Substitutions in an antibody Fv against single strand binding protein

The starting design was an antibody Fv that sat across strands and loops of single strand binding protein, reaching a short stretch of helix with its heavy chain. The structures and binding effects described here, however plausible, were computed and not measured.

Target sequence: MNKVILMGRLTRDPELRYTSGENSMAVARYTLAIDRAVKKQGEQSADFINCVAFSKAAEFAEKYFRQGMRVLVSGRLQTAKEKIQKEQVIIVQVWMQMDL

Starting design: VH: QVQLVQSGAEVKKPGSSVKVSCKASGYTFSSYEIHWVRQAPGQGLEWIGVILLGIDIIAYNQKFKGRATITADKSTSTAYMELSSLRSEDTAVYYCARLYLGGRRGDHYLDVWGQGTLVTVSS VL: QIQLTQSPSSLSASVGDRVTITCSASSSVFFLYWYQQKPGKAPKAWIYKDSNLVSGVPSRFSGSGSGTDYTLTISSLQPEDFATYYCQQDDGGLWTFGGGTKVEIK

The predicted pose of the binder on its target:
């Protein structure tokens, strides 16, 4: 099973682009700031989790998500292949769900 | 009319701290992000961190975690970057810059830069 | 953290030349940005979201690429184009700059 559930604040409005080619697909990127349980001076106050949404979920995010909005998203972790074959980077690929 | 004015040049000894100020005018300070970028003499640009003033969130380049502290005073429209435990390799021009939010959502880049603050770290 | 490698680090060119600068990312980038900097001055935003020219940037400039490989092209180099160009990416609010490409007069 590969299931991730996240609740956090949008750091900015989502960015939207479309894939090239015959069956162009909407792709949205946004970042969730998830507050850390313990905050240390001089360090980040939150964890930043990159989220990618596709197709209708991408268009929904672009249309409704706004900076500072607290959202609940669910999806899956997806590994990213780095150009130079470095260690696995955690990428959260989420399926949009209406929260509240 | 949008302007970022930074504090003056500083000369510091190794092991000390420096705090650079960045005063904003001509726009609604709390609605934009302020980024900090430095440039050592003859070298490239290096991103230090950002403060997202609209939601009070701060992020740092991992290289500077534990040494850099970014803050802001919304009442004076002033952002600050403090760098502690200074070393000679911290000698650089330090810039603050505002993130432009274009007419279309998601169009953003650093459109207004401060004049730069030269920080020299020497014995 | 995504690393950006620019190539070449410097080049010499004549007025009227076609110039191409590359930026290679260590992993896939959503949008790539370019900045121009002249000596003694703060950088200026130049190209945003891969290929969009910032207002006031001459049409001889273009950006292209996707994923990990991006280019900035000057179709006919002009005297005011001699500067250092930096690529930049935004990974969820965590930024990195390329090492820069200095374009010098031949």
């Amino acid at each position: 099973m590969n299931k991730v559930i996240l609740m956090g604040r949008l750091t900015r409005d989502p960015e939207l682009r479309y894939t090239s080619g015959e069956n162009s697909m909407a792709v949205a990127r946004y970042t969730l700031a998830i507050d850390r349980a313990v905050k240390k001076q001089g360090e980040q106050s939150a964890d930043f989790i990159n989220c990618v949404a596709f197709s209708k979920a991408a268009e929904f995010a672009e249309k409704y998500f706004r900076q500072g909005m607290r959202v609940l998203v669910s999806g899956r972790l997806q590994t990213a292949k780095e150009k130079i074959q470095k260690e696995q980077v955690i990428i959260v690929q989420v399926w949009m769900q209406m929260d509240l | 009319q949008v302007q970022l004015v930074q504090s003056g040049a500083e000369v510091k000894k190794p092991g000390s701290s420096v705090k650079v100020s960045c005063k904003a005018s001509g726009y609604t300070f709390s609605s934009y992000e302020i980024h900090w970028v430095r440039q050592a003499p003859g070298q490239g640009l290096e991103w230090i961190g950002v403060i997202l003033l609209g939601i009070d969130i701060i992020a740092y380049n991992q290289k500077f975690k534990g040494r850099a502290t970014i803050t802001a005073d919304k009442s004076t429209s002033t952002a600050y970057m403090e760098l502690s435990s200074l070393r000679s390799e911290d000698t650089a021009v330090y810039y603050c810059a505002r993130l432009y939010l274009g007419g279309r959502r998601g169009d953003h880049y650093l459109d207004v830069w401060g004049q730069g603050t030269l920080v020299t770290v020497s014995s | 953290q995504i690393q950006l490698t620019q190539s070449p680090s410097s080049l010499s060119a004549s007025v009227g030349d076609r110039v191409t600068i590359t930026c290679s990312a260590s992993s896939s980038v959503f949008f790539l940005y370019w900045y121009q900097q002249k000596p003694g001055k703060a950088p200026k935003a130049w190209i945003y979201k891969d290929s969009n020219l910032v207002s006031g940037v001459p049409s001889r400039f273009s950006g292209s690429g996707s994923g990990t490989d991006y280019t900035l092209t000057i179709s006919s180099l002009q005297p005011e184009d001699f500067a250092t160009y930096y690529c930049q990416q935004d990974d969820g609010g965590l930024w990195t700059f390329g090492g820069g490409t200095k374009v010098e007069i031949k």

Residues are numbered sequentially along each chain, not by an antibody scheme. Heavy Glu33 and light Asp90 formed salt bridges with target Arg12, and heavy Leu99 lay against it. Heavy CDR2 covered target Arg9, Thr11 and Phe48, while heavy Arg105 reached target Asp13 and Glu62. Light Phe30 and Phe31 rested on the target strand bearing Glu15 and Arg17. Each round was compared with the parent sequence, meaning the best design up to that point.

Round 1 put arginine in place of light Asp90, in CDR3, and the predicted loss of affinity was large. The aspartate had paired with target Arg12 while its backbone hydrogen-bonded to target Arg29. The variant could not be placed reliably, but a positive charge between these arginines would probably replace attraction with repulsion.

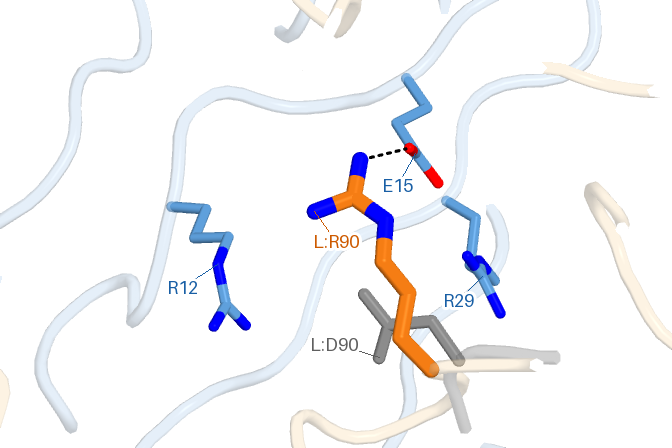
Arginine in place of light Asp90, with the old side chain gray, the new one orange, and target Arg12, Glu15 and Arg29 blue. Throughout, dashed lines are the polar contacts of just the one model drawn; some don't hold up in repeat predictions, and the text doesn't count them.

In round 2, threonine in place of light Leu94, also in CDR3, left predicted affinity about the same. Leucine had only grazed target Gln44, and threonine kept no steady contact, so this side chain seemed to contribute little. The substitution was not kept.

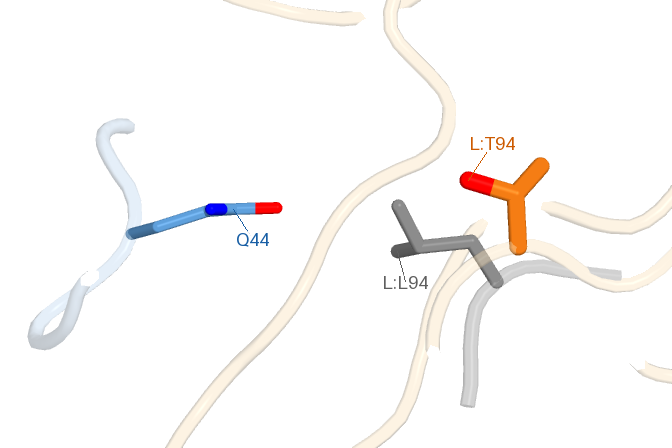
Threonine in place of light Leu94, shown with target Gln44.

With aspartate in place of heavy Leu52, in CDR2, the round 3 variant was predicted to bind far more weakly. Leucine had rested against target Thr11. No dependable arrangement emerged for the variant, though the cost of stripping water from a carboxylate at a packing site is a plausible cause.

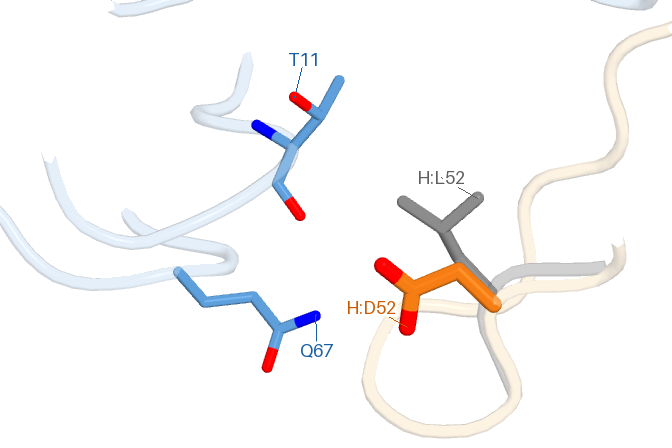
Aspartate in place of heavy Leu52, laid onto the parent's pose, with target Thr11 and Gln67.

Round 4 tried histidine in place of the same heavy Leu52, with no clear change in predicted binding. Histidine retained the packing against target Thr11, and heavy Ile58 gained a backbone hydrogen bond to target Ser45. The site apparently accepted a polar side chain that could still pack and need not be charged. Leucine stayed in the parent sequence.

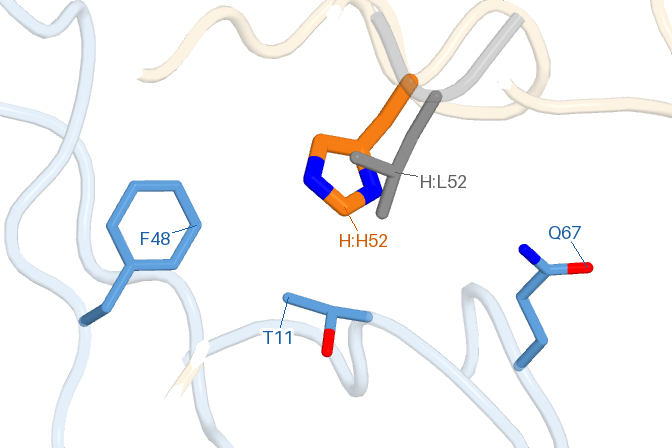
Histidine in place of heavy Leu52, with target Thr11, Phe48 and Gln67.

Glutamate in place of light Ser27, in CDR1, made little difference to predicted affinity in round 5. Serine had lain against target Glu82, whereas glutamate just brushed target Lys81, and light Ser24 and Thr68 lost their contacts with target Lys83. These contacts with the target loop seemed to count for little, and serine was retained.

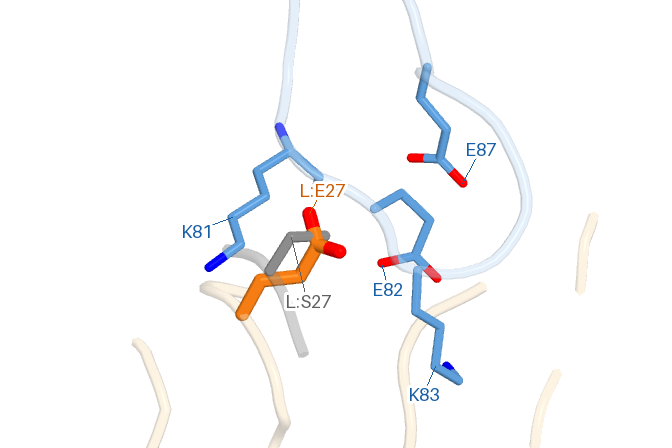
Glutamate in place of light Ser27, with target Lys81, Glu82, Lys83 and Glu87.

Round 6 put threonine in place of light Asp90, and predicted affinity decreased. Threonine kept the backbone hydrogen bond to target Arg29 and also bonded to it through the side chain, but the salt bridge to target Arg12 was gone. A neutral hydroxyl apparently could not stand in for the charge, even with new contacts elsewhere, such as heavy His108 against target Arg12.

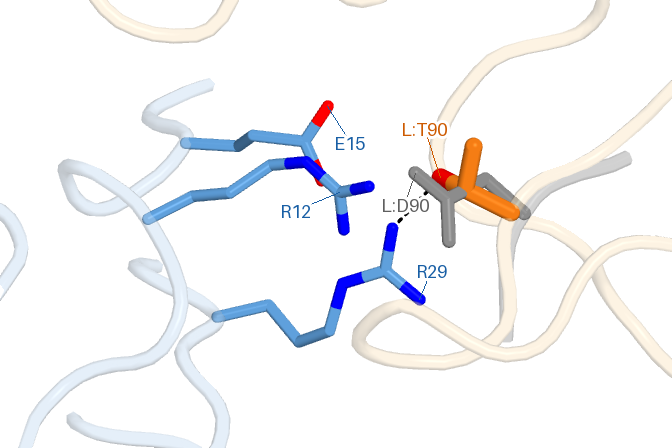
Threonine in place of light Asp90, with target Arg12, Glu15 and Arg29.

In round 7, leucine in place of heavy Ile58, in CDR2, was predicted to bind about as tightly as the parent sequence. Isoleucine had skimmed target Gln44, Ser45 and Phe48, and leucine made a backbone hydrogen bond to target Ser45. Such a bond needs no particular side chain, and the two similar residues seemed interchangeable. Isoleucine remained.

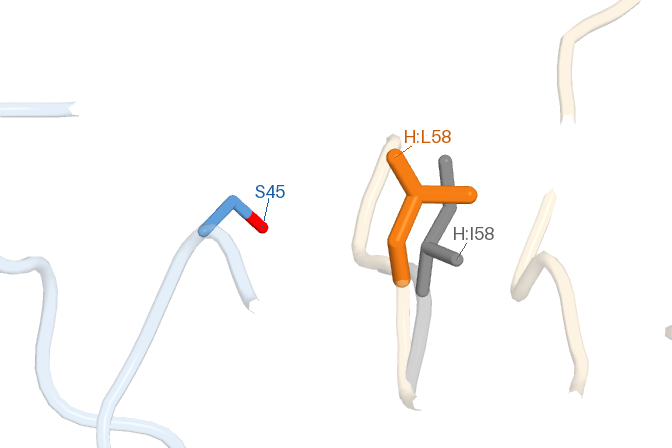
Leucine in place of heavy Ile58, shown with target Ser45.

Tyrosine in place of light Trp95, in CDR3, brought neither a predicted gain nor a loss in round 8. Both rings made only glancing contact with target Arg12, which may be why the smaller one served equally well. Some heavy-chain contacts shifted without net benefit, and the parent sequence was unchanged.

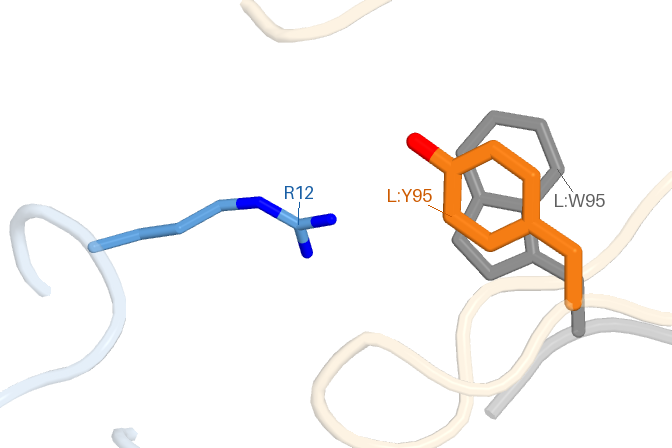
Tyrosine in place of light Trp95, shown with target Arg12.

Round 9 placed tyrosine in place of heavy Arg105, in CDR3, and gave a predicted loss. Arginine had formed salt bridges with target Asp13 and Glu62 and a hydrogen bond to the latter's backbone, despite lying near the like-charged target Arg66. The variant's placement was uncertain, but a neutral ring could not supply those salt bridges, which probably accounted for the result.

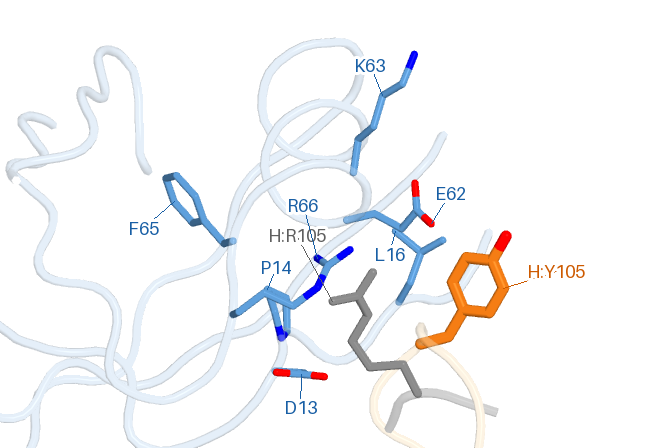
Tyrosine in place of heavy Arg105, with target residues including Asp13, Glu62 and Arg66.

In round 10, proline in place of light Asp90 was predicted to bind more weakly. No trustworthy geometry was obtained, so the new contacts were unknown. Proline restricts the backbone, but it also shares with arginine and threonine the lack of a negative charge for target Arg12, the simplest explanation for all three results.

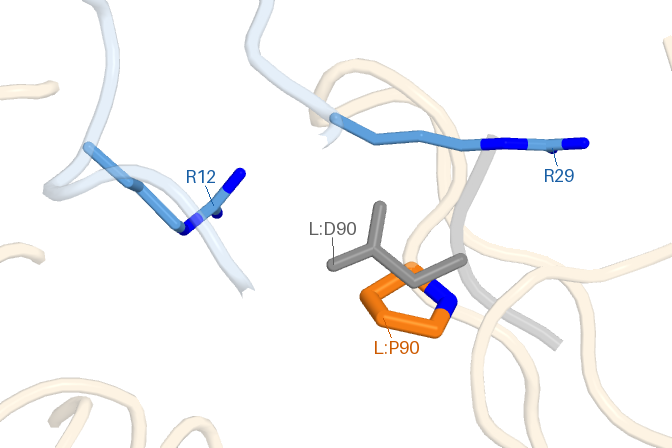
Proline in place of light Asp90, with target Arg12 and Arg29.

Round 11 put alanine in place of heavy Ile57, in CDR2, and predicted affinity increased. Isoleucine had touched target Arg9 and Phe48, while alanine touched only the latter. Heavy Leu52 now reached that ring too, and heavy Ile55 traded its backbone hydrogen bond to target Arg9 for packing against it. Removing a bulky, branched side chain may have let the loop settle more comfortably around target Phe48. This variant became the parent sequence.

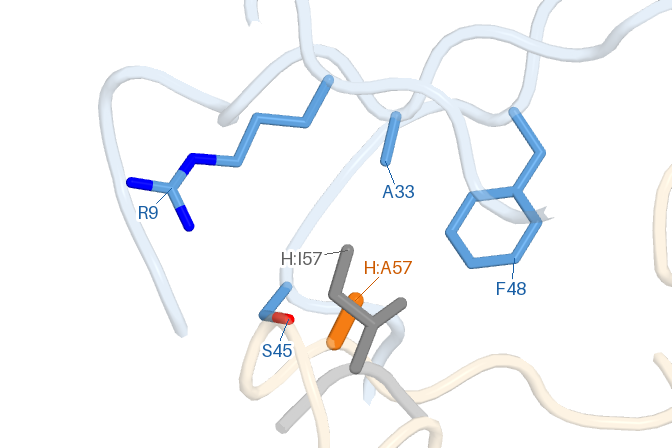
Alanine in place of heavy Ile57, with target Arg9, Ala33, Ser45 and Phe48.

Glutamate in place of heavy Arg105 produced a predicted loss in round 12. In the new parent sequence, arginine had a salt bridge to target Glu62 and hydrogen bonds to the backbone of target Glu62 and Lys63. Glutamate gave these up and only grazed target Pro14, Glu15 and Leu16, while heavy Arg104 came close to the like-charged target Arg66. Taken with the tyrosine result, this suggested a site suited to a long, positive hydrogen-bond donor.

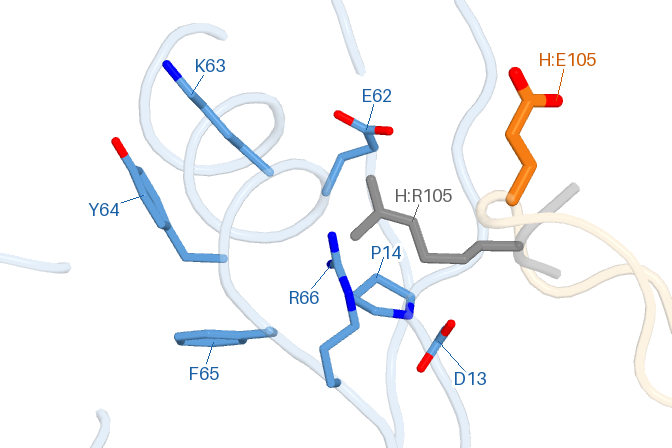
Glutamate in place of heavy Arg105, with target residues including Asp13, Glu62, Lys63 and Arg66.

With proline in place of light Gly93, in CDR3, the round 13 variant was predicted to bind more tightly. Glycine had made no lasting contact, whereas the proline ring lay against target Phe48. Heavy Ile58 gained a backbone hydrogen bond to target Ser45, and light Asp90 gained a salt bridge with target Arg29, although it also drew near the negative target Glu15. Added nonpolar contact and a stiffer loop could both have helped. Proline was carried forward alongside heavy Ala57.

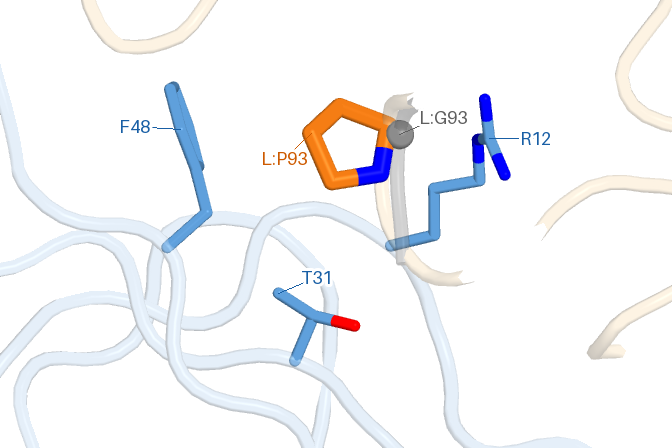
Proline in place of light Gly93, with target Arg12, Thr31 and Phe48.

Round 14 tried threonine in place of light Ser28, in CDR1, and predicted affinity held steady. Serine had scarcely met target Glu82, while threonine hydrogen-bonded to it through both backbone and side chain. Such bonds may have done little more than replace bonds to water. The substitution was not adopted.

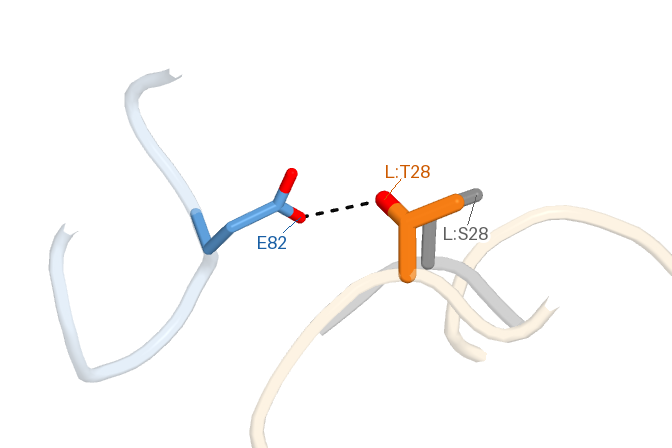
Threonine in place of light Ser28, shown with target Glu82.

In round 15, phenylalanine in place of heavy Leu52 left predicted binding essentially unchanged. Leucine by then rested on target Phe48, and the larger ring reached both that residue and target Thr11. Heavy Ile55 gained contact with target Gly68, while light Asp90 lost its salt bridge to target Arg29 and its closeness to target Glu15. These changes may have offset one another, and leucine was retained.

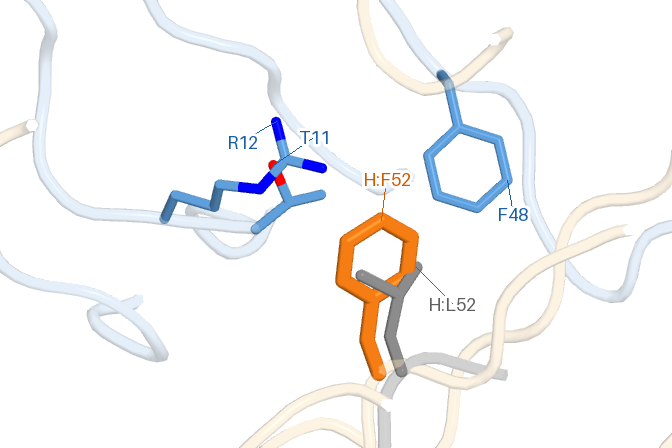
Phenylalanine in place of heavy Leu52, with target Thr11, Arg12 and Phe48.

Tyrosine in place of heavy Gly54, in CDR2, gave no appreciable predicted change in round 16. Glycine had lightly touched target Arg9 and Gln67. Tyrosine lay against target Thr11 and Gln67 and hydrogen-bonded to the backbone of that threonine. The contacts did not explain why this brought no benefit, and glycine stayed.

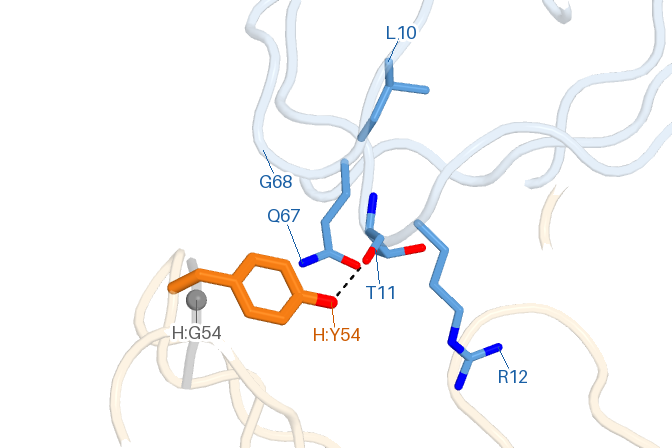
Tyrosine in place of heavy Gly54, with target residues including Thr11 and Gln67.

Round 17 put asparagine in place of light Phe31, in CDR1, and predicted affinity decreased. The ring had covered target Glu15 and Arg17, and asparagine hydrogen-bonded to the same pair instead. Among other shifts, light Asp90 lost its salt bridge to target Arg29 and heavy Tyr60 left target Gly42. Long charged side chains also offer nonpolar surface, and packing on it was probably worth more here than bonding to their tips.

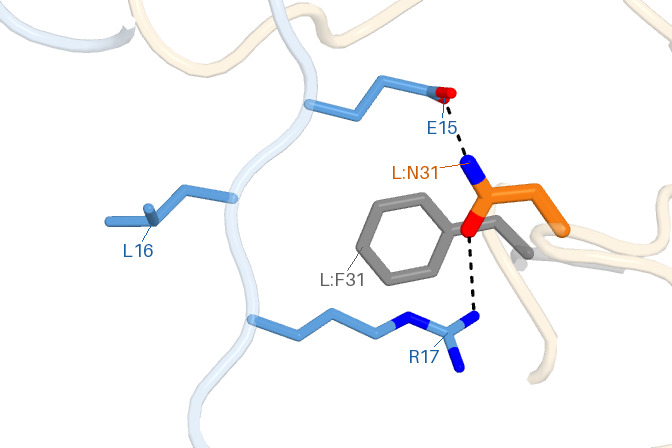
Asparagine in place of light Phe31, with target Glu15, Leu16 and Arg17.

The best design overall was that of round 13, with alanine in place of heavy Ile57 and proline in place of light Gly93. It was predicted to bind far more tightly than the starting design, and its interface was modelled with moderate confidence.

Final design: VH: QVQLVQSGAEVKKPGSSVKVSCKASGYTFSSYEIHWVRQAPGQGLEWIGVILLGIDAIAYNQKFKGRATITADKSTSTAYMELSSLRSEDTAVYYCARLYLGGRRGDHYLDVWGQGTLVTVSS VL: QIQLTQSPSSLSASVGDRVTITCSASSSVFFLYWYQQKPGKAPKAWIYKDSNLVSGVPSRFSGSGSGTDYTLTISSLQPEDFATYYCQQDDGPLWTFGGGTKVEIK

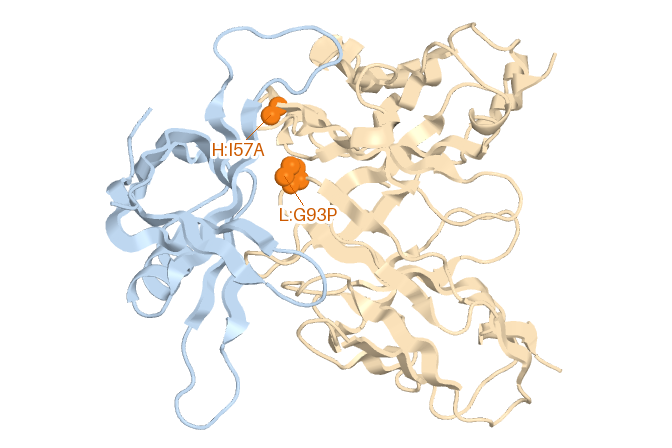
The whole final complex, with the target pale blue, the binder pale orange, and the side chains of heavy Ala57 and light Pro93 as orange spheres.

Against this target, the predictions favored matched charges at two sites. One was aspartate at light position 90, facing target Arg12 and Arg29, and the other was arginine at heavy position 105, by target Asp13 and Glu62. Every neutral or oppositely charged replacement tried at either site gave a predicted loss. Heavy Glu33 and Leu99 also engaged target Arg12, and light Phe30 spread across the neighboring strands, but none of them was varied.

Elsewhere the predictions favored well-fitted nonpolar contact: a small side chain at heavy position 57 and proline at light position 93, both against target Phe48, and an aromatic ring at light position 31 over target Glu15 and Arg17. Heavy position 52 accepted leucine, histidine or phenylalanine. Extra contacts with target Glu82 or Gln67 offered no clear predicted gain. The changes to avoid, by these predictions, were removing either matched charge, placing aspartate at heavy position 52, and exchanging the ring of light Phe31 for a small polar side chain.